An exposed tryptophan stood out in a loop of the target, GrdX protein from Zhaonella formicivorans, and it was the natural landmark for a binder to this site. Nobody made or tested any of the proteins described here: structures and rankings alike were computed, so every statement about binding was a prediction.

Target sequence: MNTRCITNNPLVIKKGLPNIEPVDGNILSVLLAVESEILKGFKLLSHPMSSSIRPDIGPYKTILLSADAGDVDPESMHIIYSSIEYTENLLKNNTGAHWSKESLEDFQFIDLDIIQNFI
Starting binder, 79 residues: DKLEKIRKRFVKFQEEIMSDPELYSFIEEFLKDDKYDDKSIDEYAKVLQKSFPDIVGNDPKVLKRVVLYALILLFEINN

Predicted complex (target, then binder):
Amino acid sequence: MNTRCITNNPLVIKKGLPNIEPVDGNILSVLLAVESEILKGFKLLSHPMSSSIRPDIGPYKTILLSADAGDVDPESMHIIYSSIEYTENLLKNNTGAHWSKESLEDFQFIDLDIIQNFI
Amino acid sequence: DKLEKIRKRFVKFQEEIMSDPELYSFIEEFLKDDKYDDKSIDEYAKVLQKSFPDIVGNDPKVLKRVVLYALILLFEINN
């Protein structure tokens, strides 16, 4: 499959596949990196919110983009912009939940499990 | 190998939620909460164990994971 995989998830990064592009930071960092690529003409192949709609719960996100750039896709721009606004609002109100290491590992696994058939 | 066991548990739990309207309704009400952390997950796991012991069993290691999976599964289903 000819895709780009943008992720902050350590378990996805450990897969070591050449199409994996790591991002340092939280879910918002991933969304902003994806927005930058969409502006270059890469298209969303996965919806940023389809696997988890509450970015204040799950700290990890993995997003797939087309490997080839074309004209900027208006649908991808709408989706990513809406996702960024939604995430910013939720994180603004989040006082910083502290997840145990076990819970963080579960979130990492669930994120990987959802997307591993597509990467 | 550990990933495969967790995946099978995840798929099975999703099927249980979809096939049991009382469990579905309970999880839906749980999803209305504004905040989640390890403490609130433990509290929900206790209530889930009392309400649906035949589905979730009595293994403390499993209860927390069941609640975490419900958080993610039902957010996806409801959107």
């Amino acid at each position: 499959m000819n895709t780009r995989c943008i992720t902050n998830n350590p378990l996805v990064i450990k897969k070591g596949l050449p199409n994996i592009e790591p991002v340092d930071g939280n879910i918002l960092s991933v969304l902003l990196a994806v927005e930058s690529e969409i502006l270059k003409g890469f298209k969303l192949l996965s919806h940023p919110m389809s696997s988890s709609i509450r970015p204040d719960i799950g700290p990890y996100k993995t997003i797939l983009l087309s490997a080839d750039a074309g004209d900027v896709d208006p649908e991808s721009m709408h989706i990513i912009y809406s996702s960024i606004e939604y995430t910013e609002n939720l994180l603004k109100n989040n006082t910083g939940a502290h997840w145990s290491k076990e819970s963080l590992e579960d979130f990492q696994f669930i994120d990987l499990d959802i997307i591993q058939n597509f990467i | 190998d550990k990933l495969e066991k967790i995946r099978k548990r995840f798929v099975k739990f999703q099927e249980e939620i979809m096939s049991d309207p009382e469990l579905y309704s309970f999880i839906e009400e749980f999803l209305k909460d504004d905040k989640y952390d390890d403490k609130s997950i433990d509290e929900y796991a206790k209530v889930l164990q009392k309400s649906f012991p035949d589905i979730v069993g009595n293994d403390p290691k499993v209860l927390k994971r069941v609640v975490l999976y419900a958080l993610i599964l039902l957010f996806e289903i409801n959107n």

The landmark was the target's Trp99. The site also offered greasy residues (Ile53, Ile57, Phe109, Ile110), a run of serines (Ser50 to Ser52), and acids, notably Asp106 and Asp113. On the starting binder, Leu3 and Ile6 in helix 1 packed against target Phe109, and Arg7 paired with target Asp113. Tyr36, in a loop, lay on target Ile57 and Trp99. Asp38 in helix 3 hydrogen-bonded to target Ser100 and Ser103. In helix 4, Arg65 paired with target Asp106, Phe75 packed around target Ile53, and Glu76 rested on target Ser50 and Ser51. This design was the initial baseline.

The opening variant combined I6D, I41F and F75W, in helices 1, 3 and 4. It ranked about level with the baseline, which stayed in place. Asp6 still touched target Phe109, while Phe41 kept Trp99 and added Phe107. Trp75 held on to target Arg54 but exchanged Ile53 and Ile57 for Ser52 and Tyr86. Gains and losses may simply have cancelled.

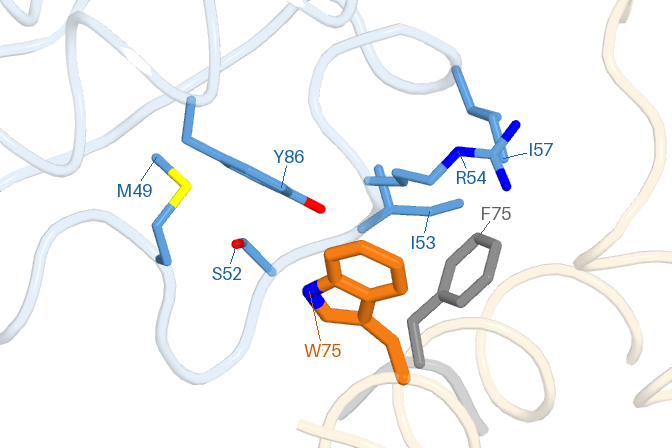
F75W in close-up, with the old side chain gray, the new one orange and the target's residues, including Ser52, Arg54 and Tyr86, blue. In every panel, a dashed line is a polar contact in that particular model; the text follows the consensus of the predictions, so the two can differ.

The next variant carried L3D, F10M and V11A in helix 1, plus F75W again. It ranked better and became the new baseline. Asp3 stayed against target Phe109, and Met10 now packed there too, where Phe10 had made only slight contact with Asp113. Residue 11 faced no target residue before or after. Trp75 packed on target Ile53, Arg54 and Tyr86 and hydrogen-bonded to the backbone of Ser52 and Ile53. Tryptophan can pack and hydrogen-bond at once, which may have helped, but the four changes were not separated.

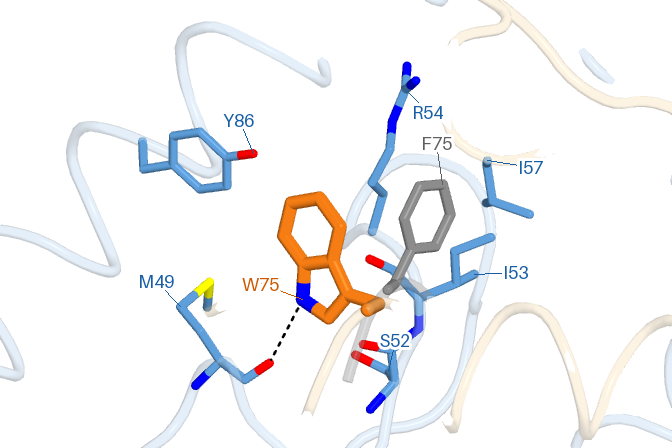
F75W in close-up, with target Ser52, Ile53, Arg54 and Tyr86 among the residues drawn.

K35R, K64T and I72V came together next, one in a loop and two in helix 4. The calculation disfavored the variant, and the baseline stood. Its complex could no longer be modelled with confidence, so only the old contacts can be read. Lys35 had made marginal contact with target Arg54 and Asn94, Lys64 had hydrogen-bonded to Ser103, and Ile72 had packed on Ser51, Ser52, Ile53 and Ile110. Threonine is much shorter than lysine and probably could not replace its reach to Ser103.

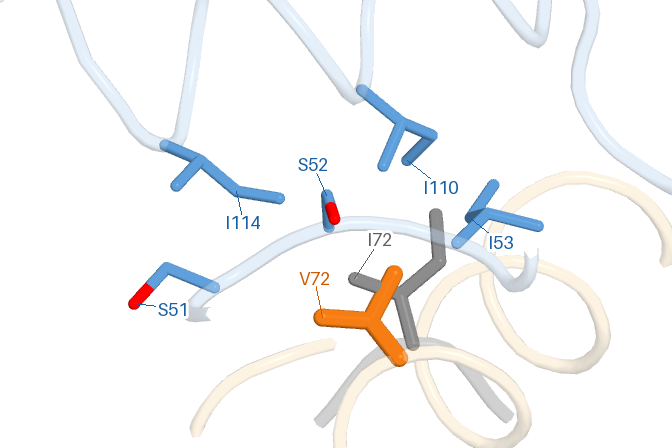
I72V in close-up, with target Ser51, Ser52, Ile53 and Ile110 among the residues drawn.

Another variant joined Y36T in the loop with L71V and E76K in helix 4. It ranked far worse and was dropped. In the baseline, Tyr36 had covered target Ile53, Ile57 and Trp99, Leu71 had touched Ile53, and Glu76 had packed on Ser50 and Ser51 while hydrogen-bonding to the backbone of Ser51. None of this survived in a trustworthy model. Polar threonine was plausibly a poor partner for so greasy a patch, though the charge reversal at position 76 came with it.

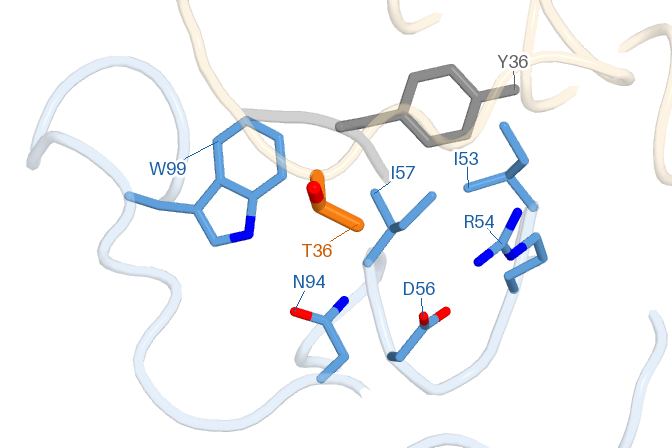
Y36T laid onto the earlier design's pose, with target Ile53, Ile57 and Trp99 among the residues drawn.

Y36A, D37Y, D38Y and W75L were then tried as a set. The calculation strongly disfavored it, and the baseline did not move. Asp37 had hardly met target Trp99, but the other three mattered more: Tyr36 and Trp75 supplied aromatic packing, and Asp38 packed on Trp99 and Ser100 while hydrogen-bonding to Ser100 and Ser103. With the binder's placement uncertain, no single culprit could be named. Losing a compact, charged side chain at position 38 was one likely cost.

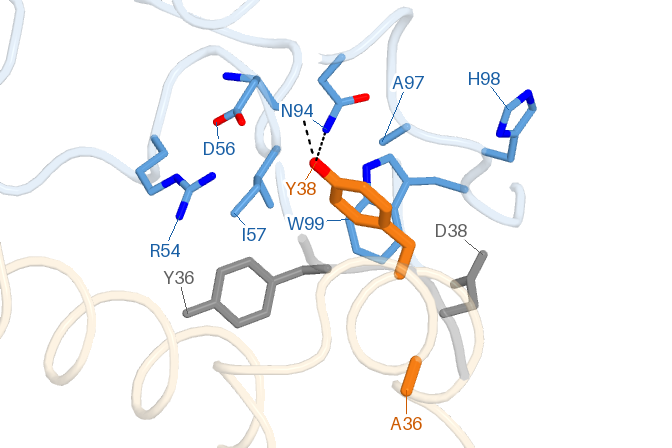
D38Y and Y36A in close-up, with target Ile57, His98 and Trp99 among the residues drawn.

K64R and I72T, both in helix 4, made up the following variant. It was ranked neither better nor worse to any real degree, so the baseline was kept. Arg64 preserved the hydrogen bond to target Ser103 and added a salt bridge with Asp106. Thr72 kept Ser52 and Ile53 but gave up Ser51 and Ile110. Elsewhere, Leu71 lost its packing on target Ile53, and Trp75 its hydrogen bond to that residue's backbone. The extra charge pair may have paid for the lost packing.

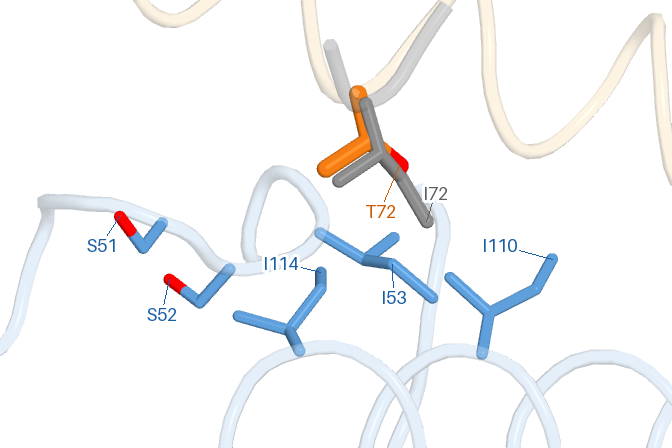
I72T in close-up, with target Ser51, Ser52, Ile53 and Ile110 among the residues drawn.

Helix 4 was changed again with Y69W, L71V and E76Y. This variant ranked far worse, leaving the baseline as it was. Tyr69 had packed on target Ile110, Leu71 on Ile53, and Glu76 on the serines, with its hydrogen bond to the backbone of Ser51. The new model gave no dependable interface to compare. Tryptophan's extra bulk may have been hard to seat against Ile110, but the other two changes could equally have contributed.

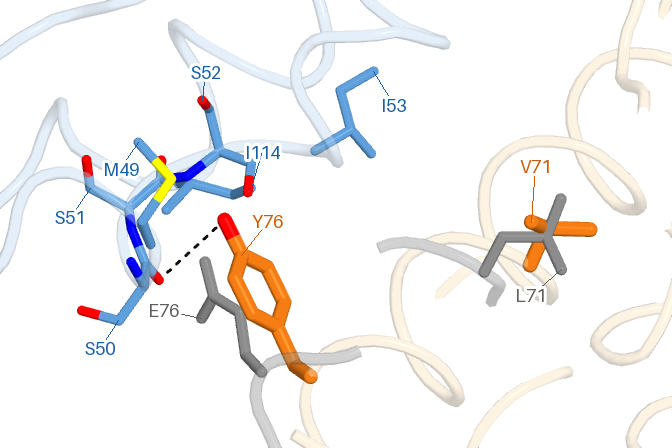
E76Y and L71V in close-up, with target Ser50, Ser51 and Ile53 among the residues drawn.

Next came I6P in helix 1 with D37L in the loop. The variant fell far below the baseline, which remained. Ile6 had packed on target Phe109, and Asp37 had only grazed Trp99. Proline disrupts helices, so I6P probably disturbed the segment that carried the contacts with Phe109, although D37L was not ruled out.

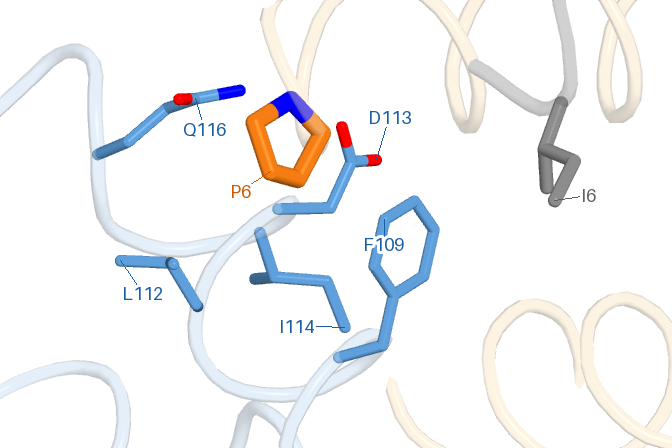
I6P laid onto the earlier design's pose, with target Phe109 and Asp113 among the residues drawn.

R7M, Y69I and E76M replaced three polar side chains with greasy ones. The calculation disfavored the variant by a wide margin, and the baseline held. Arg7 had packed on target Phe109 and Asp113 and formed a salt bridge with Asp113, Tyr69 had lain on Ile110, and Glu76 had met Ser50 and Ser51. Methionine has no charge to offer Asp113, a plausible part of the loss. The model was too uncertain to show more.

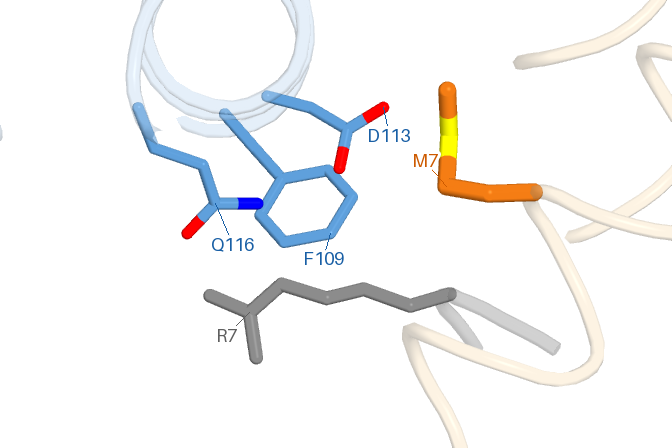
R7M in close-up, with target Phe109, Asp113 and Gln116 drawn.

A broader variant combined D33N and Y36F in the loop with R65N and E76I in helix 4. It ranked far worse and was not carried forward. Asp33 had contacted target Arg54 through its backbone, so its side chain was not the direct partner. Tyr36 had packed on Ile53, Ile57 and Trp99, and Glu76 on Ser50 and Ser51. Arg65 had packed on Asp106, Phe109 and Ile110, with a salt bridge to Asp106. Asparagine cannot supply that positive charge, which may explain some of the drop.

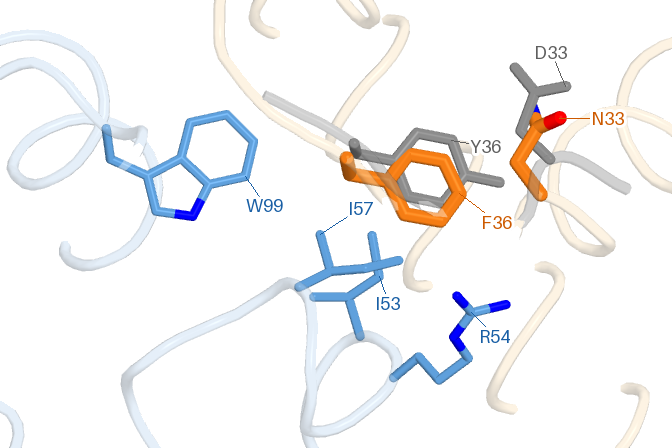
Y36F and D33N in close-up, with target Ile53, Arg54, Ile57 and Trp99 drawn.

D38N, R65G and E76V followed, in helices 3 and 4. Again the ranking was far worse and the baseline unchanged. Asp38 had held target Trp99, Ser100 and Ser103, Arg65 had paired with Asp106, and Glu76 had sat on the serines. Glycine removed Arg65's whole side chain, charge and packing together, a likely cost. Whether asparagine could have served at position 38 was left open.

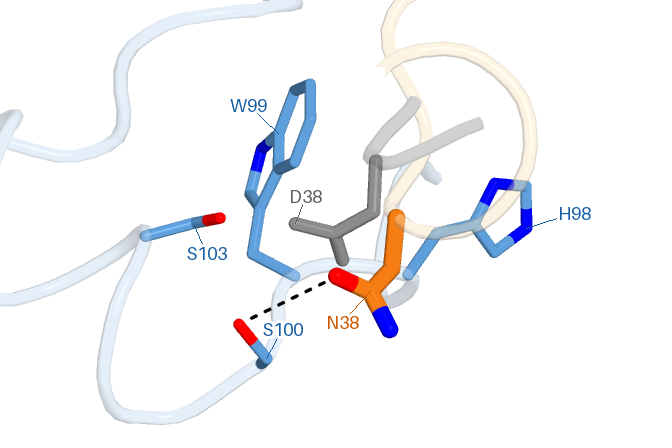
D38N in close-up, with target His98, Trp99, Ser100 and Ser103 drawn.

A smaller variant paired L74V with E76I, both in helix 4. It landed about level with the baseline, which was retained. Residue 74 had no steady target partner in either design. Ile76 kept target Ser50 but lost Ser51 and the hydrogen bond to its backbone. Several contacts shifted elsewhere: Leu31's backbone and Tyr36 gained target Arg54, while Asp34's backbone lost it. Glu76's charge was apparently dispensable here.

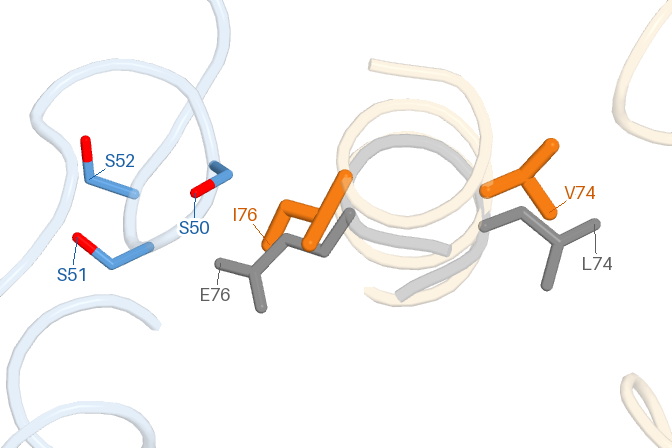
E76I and L74V in close-up, with target Ser50, Ser51 and Ser52 drawn.

E76I returned alongside I72T and E15Q, the last in helix 1. This variant was favored by the calculation and became the baseline. Residue 15 touched nothing on the target. Thr72 kept Ser52, Ile53 and Ile110, losing only Ser51, and Ile76 packed on all three serines, Ser50 to Ser52. Against that, Trp75 lost its hydrogen bond to the backbone of Ile53, and Arg7 its packing on Asp113. The fuller packing at position 76 may have helped, but the contacts did not settle the matter.

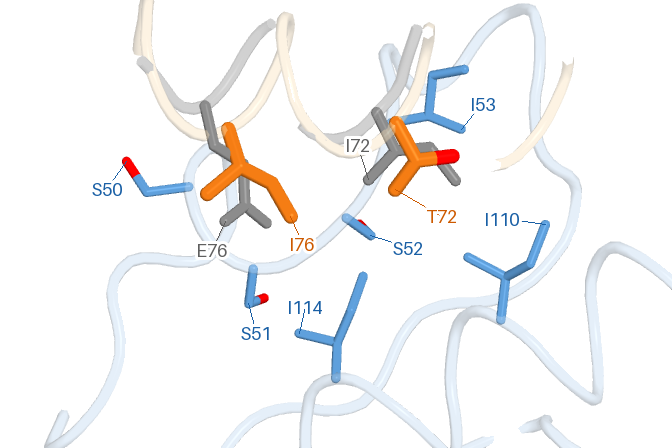
I72T and E76I in close-up, with target Ser50, Ser51, Ser52, Ile53 and Ile110 among the residues drawn.

Y36V in the loop was then combined with V66L in helix 4. The variant ranked far better, a large step, and became the baseline. Yet Val36 kept only target Ile57, giving up Trp99, and residue 66 had no steady target contact before or after. Elsewhere, Arg7 packed on Asp113 again, Lys64 gained a salt bridge with Glu102, and Asp34's backbone hydrogen-bonded to Asn94. The contacts at the changed positions did not explain so large a gain.

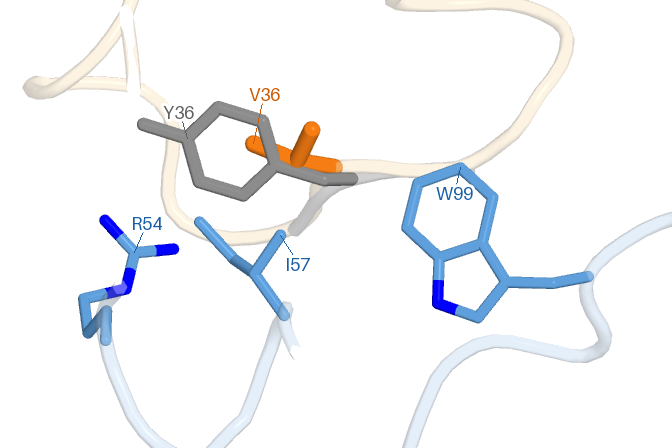
Y36V in close-up, with target Arg54, Ile57 and Trp99 drawn.

L31M, K61R, L68E and Y69E came next, mostly in helix 4. The calculation strongly disfavored them together, and the baseline stayed. Leu31 had used its backbone to reach target Arg54, and Lys61 had brushed Glu102. Leu68 had packed on Asp106 and Phe107, and Tyr69 on Ile110. Two new glutamates near target acids probably brought repulsion as well as lost greasy packing.

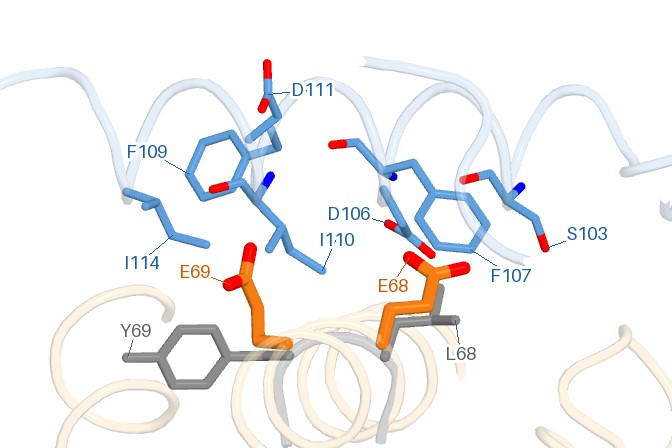
L68E and Y69E laid onto the earlier design's pose, with target Asp106, Phe107 and Ile110 among the residues drawn.

Y44Q in helix 3 was joined by Y69F and L74V in helix 4. This variant ranked better and became the baseline. Residues 44 and 74 had no steady target contact throughout. Phe69 kept its packing on target Ile110, while Met10 also reached Ile110, and Val36 and Leu68 reached Trp99. Backbone hydrogen bonds from Asp33 and Asp34 were lost. A purely greasy ring may suit Ile110 slightly better than tyrosine, but the change was not tested alone.

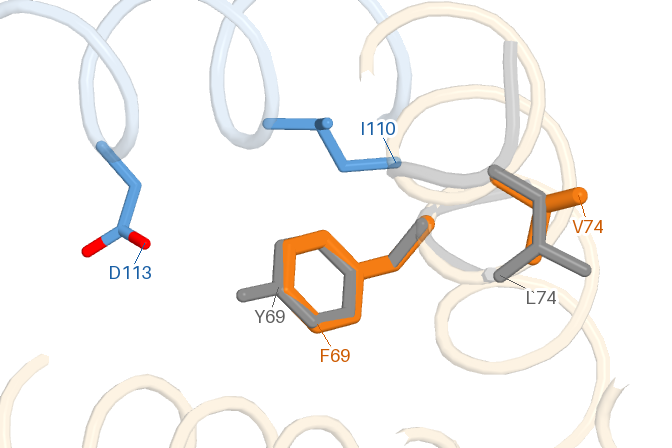
Y69F and L74V in close-up, with target Ile110 and Asp113 drawn.

V36Q, D38A and R65K formed another variant, spanning the loop and helices 3 and 4. It ranked far worse, so the baseline survived. Val36 had packed on target Ile57 and Trp99, Asp38 had hydrogen-bonded to Ser100 and Ser103, and Arg65 had paired with Asp106. Lysine kept the positive charge, but alanine could not replace Asp38's side-chain hydrogen bonds, a probable contributor.

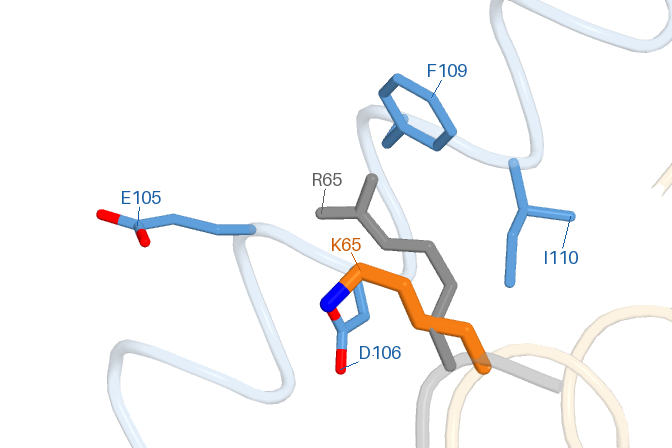
R65K in close-up, with target Glu105, Asp106, Phe109 and Ile110 drawn.

The best design overall was therefore the one carrying Y44Q, Y69F and L74V on top of the earlier accepted changes, and it ranked far better than the start.

Final binder: DKDEKIRKRMAKFQQEIMSDPELYSFIEEFLKDDKVDDKSIDEQAKVLQKSFPDIVGNDPKVLKRLVLFALTLVWIINN

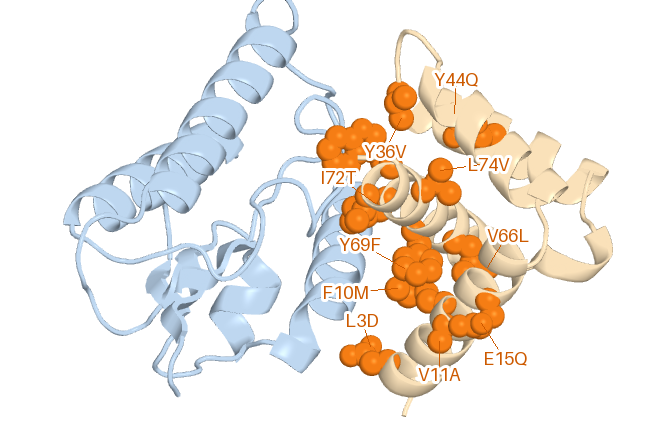
The whole final complex, with the target pale blue, the binder pale orange and the side chains that differ from the start shown as orange spheres.

The predictions favored a binder that matched this site's mix of greasy and acidic surface. For target Phe109, helix 1 did well with Ile6 and Met10, and Asp3 was accepted; proline at position 6 was best avoided. Arg7 and Arg65 suited target Asp113 and Asp106. Every variant that replaced either one ranked far worse, even with lysine at 65, though always alongside other changes. Asp38 deserved the same caution: tyrosine, asparagine and alanine all appeared in failing sets, and its hydrogen bonds to Ser100 and Ser103 were present in the final model.

Position 36 favored valine against Ile57 and Trp99; threonine, alanine, phenylalanine and glutamine appeared only in variants that ranked far worse. Position 69 favored an aromatic ring of modest size on Ile110, and position 68 a greasy side chain. At 75, tryptophan packed well around Ile53 and Arg54. Positions 72 and 76 were more forgiving: threonine and isoleucine served there, so Glu76 was not essential. Lys64 could become arginine without penalty, while threonine there was doubtful. Above all, the predictions advised against adding negative charge beside Asp106 and Ile110, and against changing several anchoring residues at once.